The target was a universal stress protein from Streptacidiphilus: MSHSGRVVVGVSGTPTSLQALRAAVVEARRSRSQLVAVLAWTPPGGEISYRRAPCPPLLRVWEDEAARRLRNSFDEAFGGLPEDLPVELVTVRGEAGVSLVYVADRSEDLLVVGAGPHDAWARLFHGSTTRHCVGHANCRVLAVPAPELLAELPRSLRHRVPVAPRELTTAVLPAAPDPAHPEPRP

The starting antibody Fv, numbered sequentially along each chain, was: VH: QVQLVQSGAEVKKPGASVKVSCRASGYTFTNYKDSWVRQAPGQGLEWMGWINDNYGDTDYSQKLQGRVTMTTDTSTNTVYMELRTLQSDDTAVYYCAREELIPGLPFLPGRTEVWGQGTTVTVSS VL: DVVMTQSPLSLPVTLGQPASISCRSSQSLGQSHTFTSINWFQQGPGQSPRRLIYKVSKRDSGVPDRFSGSGSGTDFTLKISRVEAEDVGVYYCMQVSQGPSTFGGGTKVEIK

The two are predicted to dock like this:
Amino acid sequence: MSHSGRVVVGVSGTPTSLQALRAAVVEARRSRSQLVAVLAWTPPGGEISYRRAPCPPLLRVWEDEAARRLRNSFDEAFGGLPEDLPVELVTVRGEAGVSLVYVADRSEDLLVVGAGPHDAWARLFHGSTTRHCVGHANCRVLAVPAPELLAELPRSLRHRVPVAPRELTTAVLPAAPDPAHPEPRP
Amino acid sequence: QVQLVQSGAEVKKPGASVKVSCRASGYTFTNYKDSWVRQAPGQGLEWMGWINDNYGDTDYSQKLQGRVTMTTDTSTNTVYMELRTLQSDDTAVYYCAREELIPGLPFLPGRTEVWGQGTTVTVSS
Amino acid sequence: DVVMTQSPLSLPVTLGQPASISCRSSQSLGQSHTFTSINWFQQGPGQSPRRLIYKVSKRDSGVPDRFSGSGSGTDFTLKISRVEAEDVGVYYCMQVSQGPSTFGGGTKVEIK
């Protein structure tokens, strides 16, 4: 059977991003979609600092490390790449939110992001990556909460806390026109 | 609206160098990348390289590595391409192109790309 | 280096009819460490090139909606839903990444 859609997931190697990755695989299996896992990276110290003393060999090292972190996230979450769906691994030199929106550029995409420590259920829009994706994506956004709330609870109570991804959509906010789909005329 | 105006045609002898300029005028992009592309007579397009002055980076095609240098002059909003040790097969029309980039994505394509009119460089003895 | 192979090399078309141009890369764009994409360009007779499509399927600013791009893996397509007289010229695909980029050999589109 062919896979007709895409699930795009942000991966950073943190526990939050591993939960997002697990949720993304579930969604890709359920909808028979391709999985696109994206790890965004920047030079240590930021692009402004790097500009002062550019060093292409270091960029290659950092890119290779980013690729390794992305693959290691699949090893940690699943013991390897899922064999039952198409998986594409992508590194992007760039800011995380911008990179994710850039890759998840089809209206039928599902963009999956981890909700960081600041993205408790009531505060989903305060994390910079999640906030950027909700504000700028042209597709549905699924925010996956951080597991640290579970880790801080007594063991006997952990099974009582609902930890479910929350679907966020850009349907509430007008998106910038795509040049391929110009705004309608009055 | 951005326009790119290139320097005029040049005739060079083998072994010489050429430096083509490309000046941007009108509305200017805040984040952009400049590319150079050449086209030999009757042939297709050949990518030569790009420069992104905001990030201090260049990348050149493997074929031209060591012979090409791209630089900028921000005070005149001009980008330069210098090709050294010219040979007869460097005879071509040389184009510059400027691409508006998305902030936070230093090298990936954005919505808008504009091209210069081309500069004919002829290399003959 | 990635090689981009276009077909056909020459494409005679009829006004008002659809046209399709293929581009094949020598290496899959999936499984790449670095994000890569396919752009499409048109060069009219005696004119500079202009970009039509970026990121496989996104139209550049001001490009008519009769142009569409698609594809994945190694196989990519540019389609013109209804050919107009201004669509003549040579079309190029291009593999684009943060590193070196590569053009295809070109497809000449001309009206029958």

None of these binders was made or assayed, so all structures and binding effects are predictions.

## Round 1: heavy-chain R111E

Heavy-chain R111, in CDR-H3, had no lasting contact with the target. With R111E, the antibody was predicted to bind more tightly than the starting design, and it became the reference. The glutamate found no stable partner either, although light-chain Q98 came to rest against target R93 as heavy-chain P106 eased away. The charge reversal may have acted indirectly, but the contacts did not establish how.

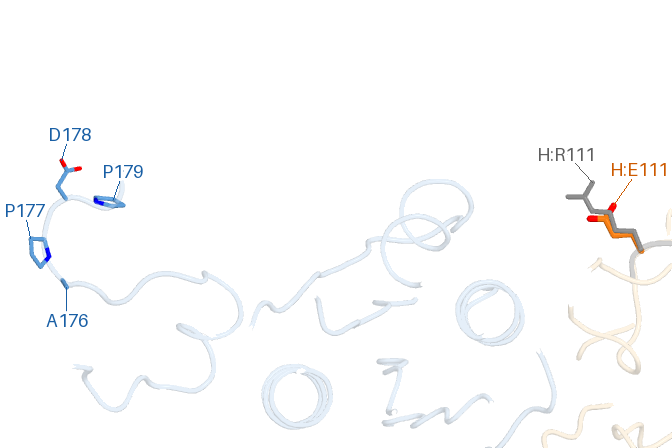
Heavy-chain R111E with target A176 to P179, the old side chain in gray, the new in orange and target residues in blue. Dashes in these pictures mark polar contacts in a single prediction; the text goes by what most predictions agree on, which may be fewer bonds.

## Round 2: heavy-chain P109L

Heavy-chain P109, in CDR-H3, hydrogen-bonded through its backbone to target Y102. Relative to the reference, P109L made the antibody a poorer predicted binder and was dropped. That bond survived, but among other rearrangements the light chain lost hydrogen bonds to target E63, T91 and R93. Proline's rigidity may have helped position the neighboring loops.

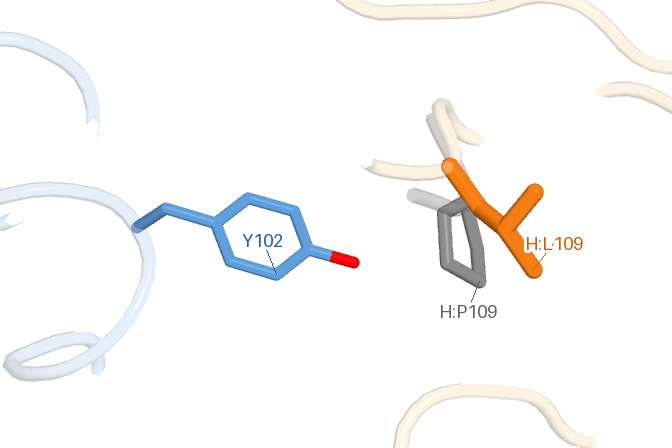
Heavy-chain P109L beside target Y102.

## Round 3: heavy-chain G104N

Heavy-chain G104, also in CDR-H3, shared a main-chain hydrogen bond with E95 in a target loop. In the G104N variant the modelled hold was weaker, so glycine stayed. Asparagine lost the bond and only grazed target G94, E95 and V98, suggesting that the close backbone approach depended on glycine's small size or flexibility.

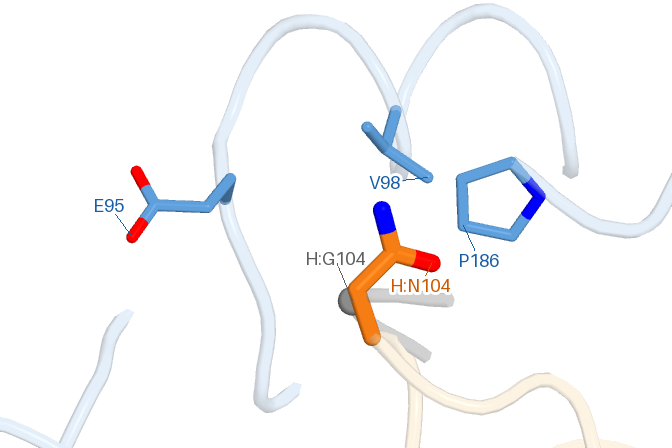
Heavy-chain G104N with target E95, V98 and P186.

## Round 4: light-chain L29K

Light-chain L29, in CDR-L1, scarcely reached target E88. The L29K variant was predicted to perform much like the reference and was not adopted. Lysine made no persistent contact, while light-chain H33 shifted toward target E88. The position appeared peripheral enough to tolerate a charge.

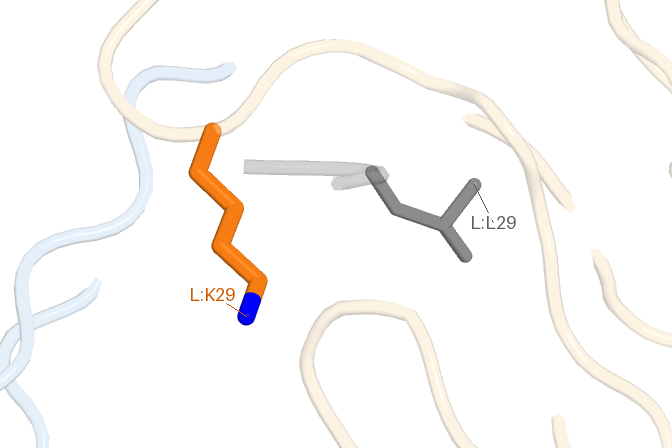
Light-chain L29K, with the old binder overlaid on the new pose and no target residue near enough to draw.

## Round 5: light-chain K55W

Light-chain K55, in CDR-L2, lay against target Y102 and D105, hydrogen-bonding to the backbone of the former and forming a salt bridge with the latter. K55W gave a looser predicted binder than the reference and was rejected. Tryptophan still leaned on target Y102 but made neither polar interaction. Light-chain K58 took these over, apparently without compensating fully, and the salt bridge from heavy-chain D57 to target R93 also disappeared.

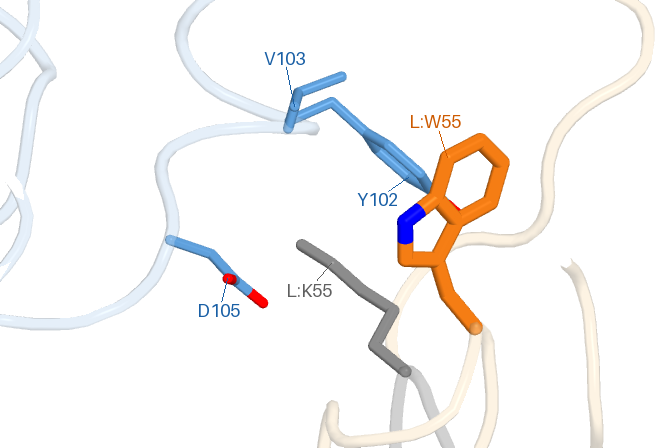
Light-chain K55W with target Y102, V103 and D105.

## Round 6: heavy-chain N54G+F107Y, light-chain F35Y

Heavy-chain N54 (CDR-H2) made a backbone hydrogen bond to target R51, and heavy-chain F107 (CDR-H3) rested on target R93. Light-chain F35 (CDR-L1) covered target V90, Y102 and V103 and paired with the T91 backbone. Together, the mutations left predicted binding about equivalent to the reference and were not kept. Glycine lost the bond to target R51, heavy-chain Y107 added one to target R93, and light-chain Y35 preserved the old contacts. Gain and loss may have cancelled.

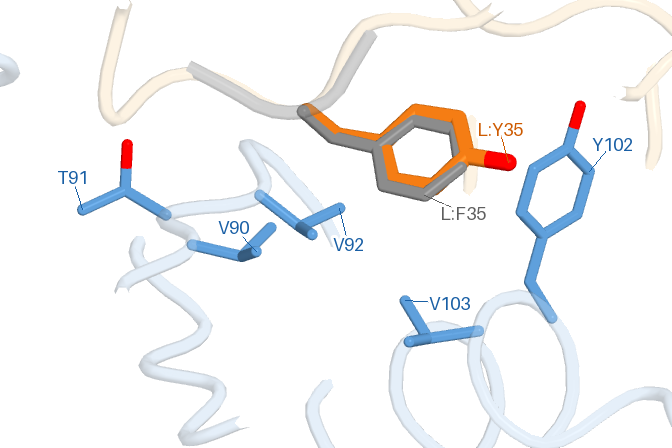
Light-chain F35Y with target V90, T91, V92, Y102 and V103.

## Round 7: heavy-chain D53E+D57Q, light-chain K55E

In CDR-H2, heavy-chain D53 had no regular partner, whereas D57 formed a salt bridge with target R93. Light-chain K55 engaged target Y102 and D105. In the combined variant the computed hold was far weaker, and the reference stood. The complex could not be modelled reliably, leaving the new contacts unknown. Removing one salt bridge and placing an acid near target D105 were plausible causes, but neither was isolated.

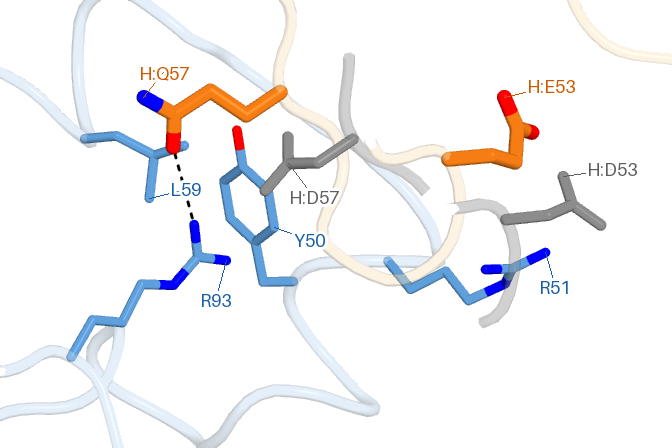
Heavy-chain D53E+D57Q with target Y50, R51, L59 and R93.

## Round 8: heavy-chain G56A+P106V+F107Y

On the heavy chain, G56 (CDR-H2) brushed target R51 and P54, P106 (CDR-H3) skimmed target R93 and G94, and F107 lay against target R93. The G56A+P106V+F107Y variant was predicted to outperform the reference and replaced it. Alanine settled against target P54, while valine and tyrosine both pressed on target R93, the tyrosine also hydrogen-bonding to its backbone. Heavy-chain Y55 gained a backbone hydrogen bond to that arginine, and light-chain K58 a salt bridge to target D105. A closer fit around R93 probably helped, although no single mutation could be credited.

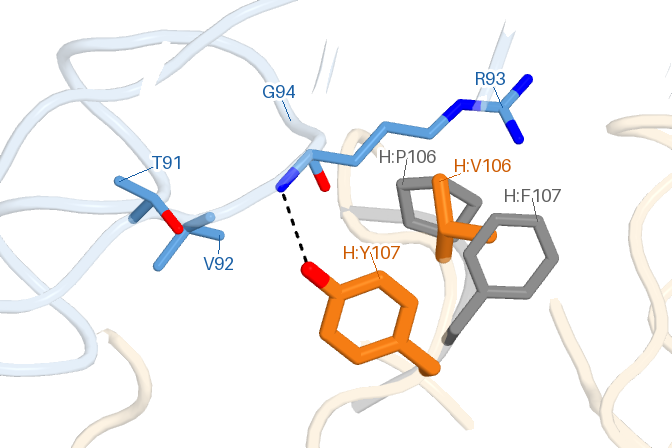
Heavy-chain P106V+F107Y with target T91 to G94.

## Round 9: heavy-chain A56L+G110S, light-chain G30R

Heavy-chain A56 touched target P54, heavy-chain G110 (CDR-H3) had no stable contact, and light-chain G30 (CDR-L1) grazed target E88 and L89. The combination was modelled as a looser binder than the new reference and was discarded. Leucine reached target Y50, R51 and P54, serine remained unengaged, and arginine met target E88 and hydrogen-bonded to target Q34. These added contacts did not explain the decline.

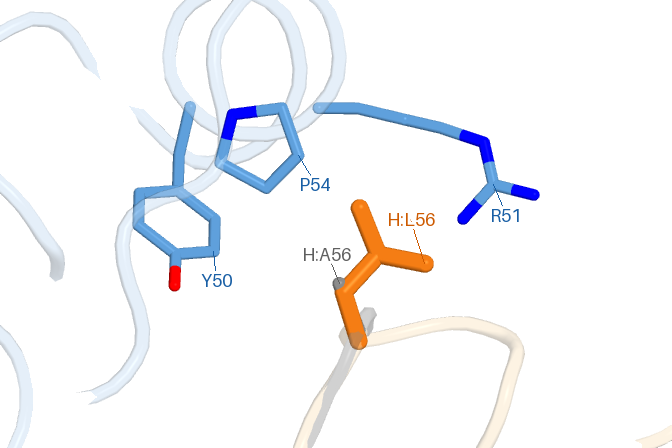
Heavy-chain A56L with target Y50, R51 and P54.

## Round 10: heavy-chain A56E, light-chain H33I+K55Y

Light-chain H33, in CDR-L1, touched target A67 and made backbone hydrogen bonds with T91 in a target strand. Heavy-chain A56 sat against target P54, and light-chain K55 held target Y102 and D105. Relative to the reference, the mutations made a much poorer predicted binder and were abandoned. Glutamate had no lasting partner, isoleucine met only target V90, and tyrosine only target Y102. The antibody shifted, and CDR-H2 lost contacts with target E47 and R93. The missing polar anchors may have allowed this movement.

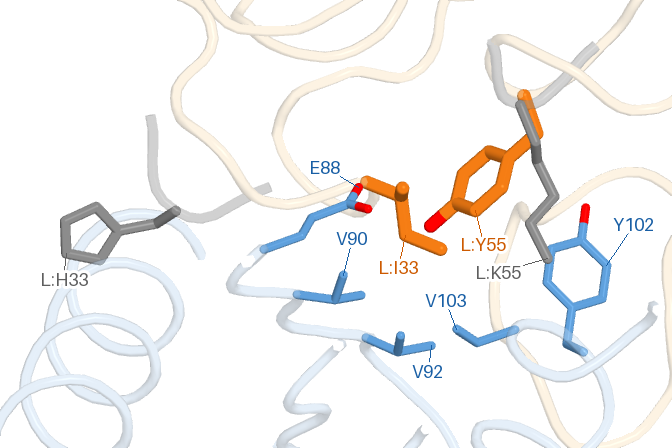
Light-chain H33I+K55Y with target E88, V90, V92, Y102 and V103, the old binder overlaid on the new pose.

## Round 11: heavy-chain Y55K

Heavy-chain Y55, in CDR-H2, lay against E47 in a target helix and made a backbone hydrogen bond to target R93. In the Y55K variant the expected hold was weaker, so tyrosine was retained. Lysine kept neither contact, despite a charge complementary to target E47, and heavy-chain D57 ended up near that like-charged glutamate. The site seemed to favor an aromatic surface over a flexible cation.

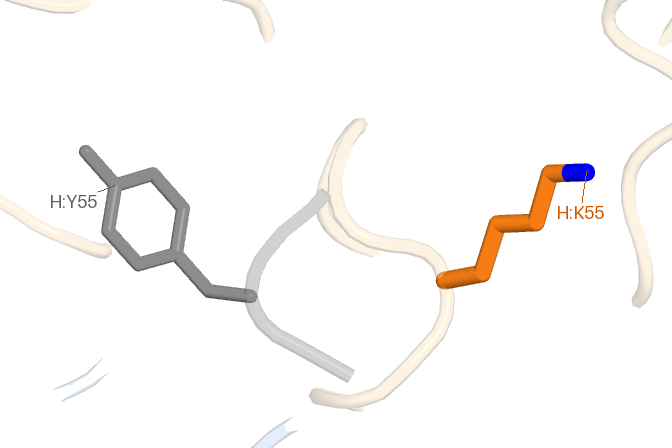
Heavy-chain Y55K, with the old binder superposed on the new pose and no target residue within drawing range.

## Round 12: light-chain K55A

Light-chain K55A truncated the lysine that engaged target Y102 and D105. The variant was predicted to underperform the reference and was set aside. Alanine hardly reached target Y102 and lost the hydrogen bond and salt bridge, with no changes elsewhere. Since both small and bulky replacements had fared worse, the lysine's charge and reach were probably what mattered.

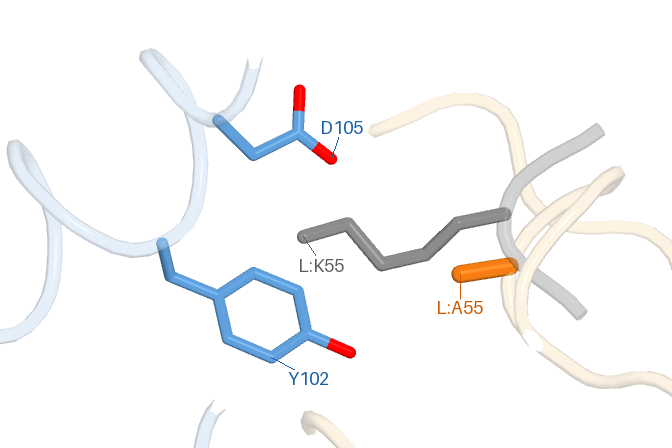
Light-chain K55A with target Y102 and D105.

## Round 13: heavy-chain Y55N+L108M+P109V

On the heavy chain, Y55 contacted target E47 and R93, L108 (CDR-H3) nestled against target V92 and Y102, and P109 hydrogen-bonded to target Y102. Y55N+L108M+P109V gave a far looser predicted binder, leaving the reference in place. Methionine and valine preserved their predecessors' contacts, but asparagine only skirted target R51, P54 and R93. CDR-H3 gained contacts, while those from heavy-chain A56 to target P54 and the salt bridge from light-chain K58 to target D105 were lost. Removing the tyrosine or the proline may have contributed, as rounds 11 and 2 suggested.

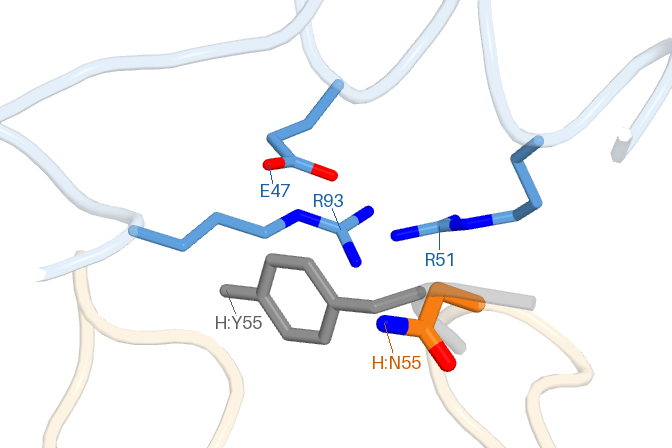
Heavy-chain Y55N with target E47, R51 and R93.

## Round 14: heavy-chain P103F, light-chain G30S+Q31L

These residues made only glancing contacts: heavy-chain P103 (CDR-H3) with target V98, light-chain G30 with target E88 and L89, and light-chain Q31 (CDR-L1) with target V87. Relative to the reference, the mutations made a much poorer predicted binder and were not carried forward. Phenylalanine still only brushed target V98, serine met target E88, and leucine found no partner. Backbone hydrogen bonds from heavy-chain G104 to target E95 and from heavy-chain Y55 to target R93 disappeared, possibly because replacing proline or glycine had reshaped the loops.

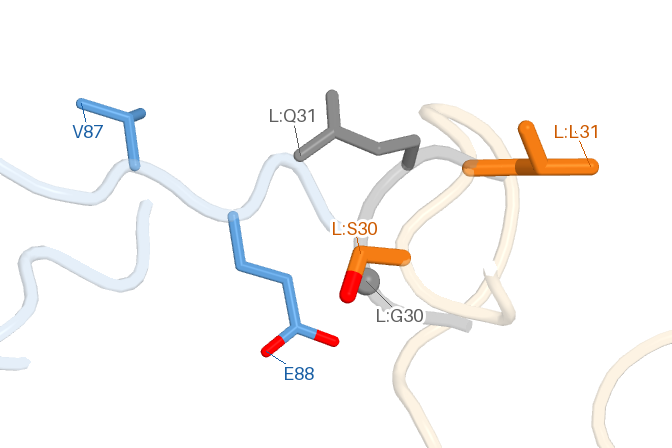
Light-chain G30S+Q31L with target V87 and E88.

## The resulting design

The best predicted binder came from round 8 and carried heavy-chain G56A+P106V+F107Y+R111E with the original light chain: VH: QVQLVQSGAEVKKPGASVKVSCRASGYTFTNYKDSWVRQAPGQGLEWMGWINDNYADTDYSQKLQGRVTMTTDTSTNTVYMELRTLQSDDTAVYYCAREELIPGLVYLPGETEVWGQGTTVTVSS VL: DVVMTQSPLSLPVTLGQPASISCRSSQSLGQSHTFTSINWFQQGPGQSPRRLIYKVSKRDSGVPDRFSGSGSGTDFTLKISRVEAEDVGVYYCMQVSQGPSTFGGGTKVEIK

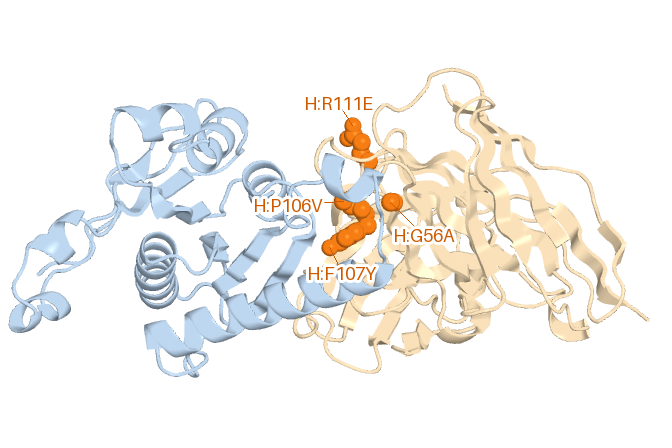
The final complex, with the target in pale blue, the binder in pale orange and mutated side chains as orange spheres.

The predictions favored an interface built around target R93, Y102 and D105. On the heavy chain, acidic D57, compact V106 and aromatic Y107 surrounded target R93, while aromatic Y55 and small A56 met target E47 and P54. Hydrophobic heavy-chain I102, L105 and L108 covered target Y102, together with an aromatic ring at light-chain position 35. Light-chain K55 and K58 supplied positive charge for target D105, and light-chain H33 bonded to the target strand at T91. Away from direct contact, glutamate was preferred to arginine at heavy-chain position 111.

The predictions argued against replacing light-chain K55 or heavy-chain Y55, G104 and P109, and less conclusively against enlarging heavy-chain A56. They favored adding close contacts only where the existing salt bridges, backbone hydrogen bonds and loop shapes could be largely preserved.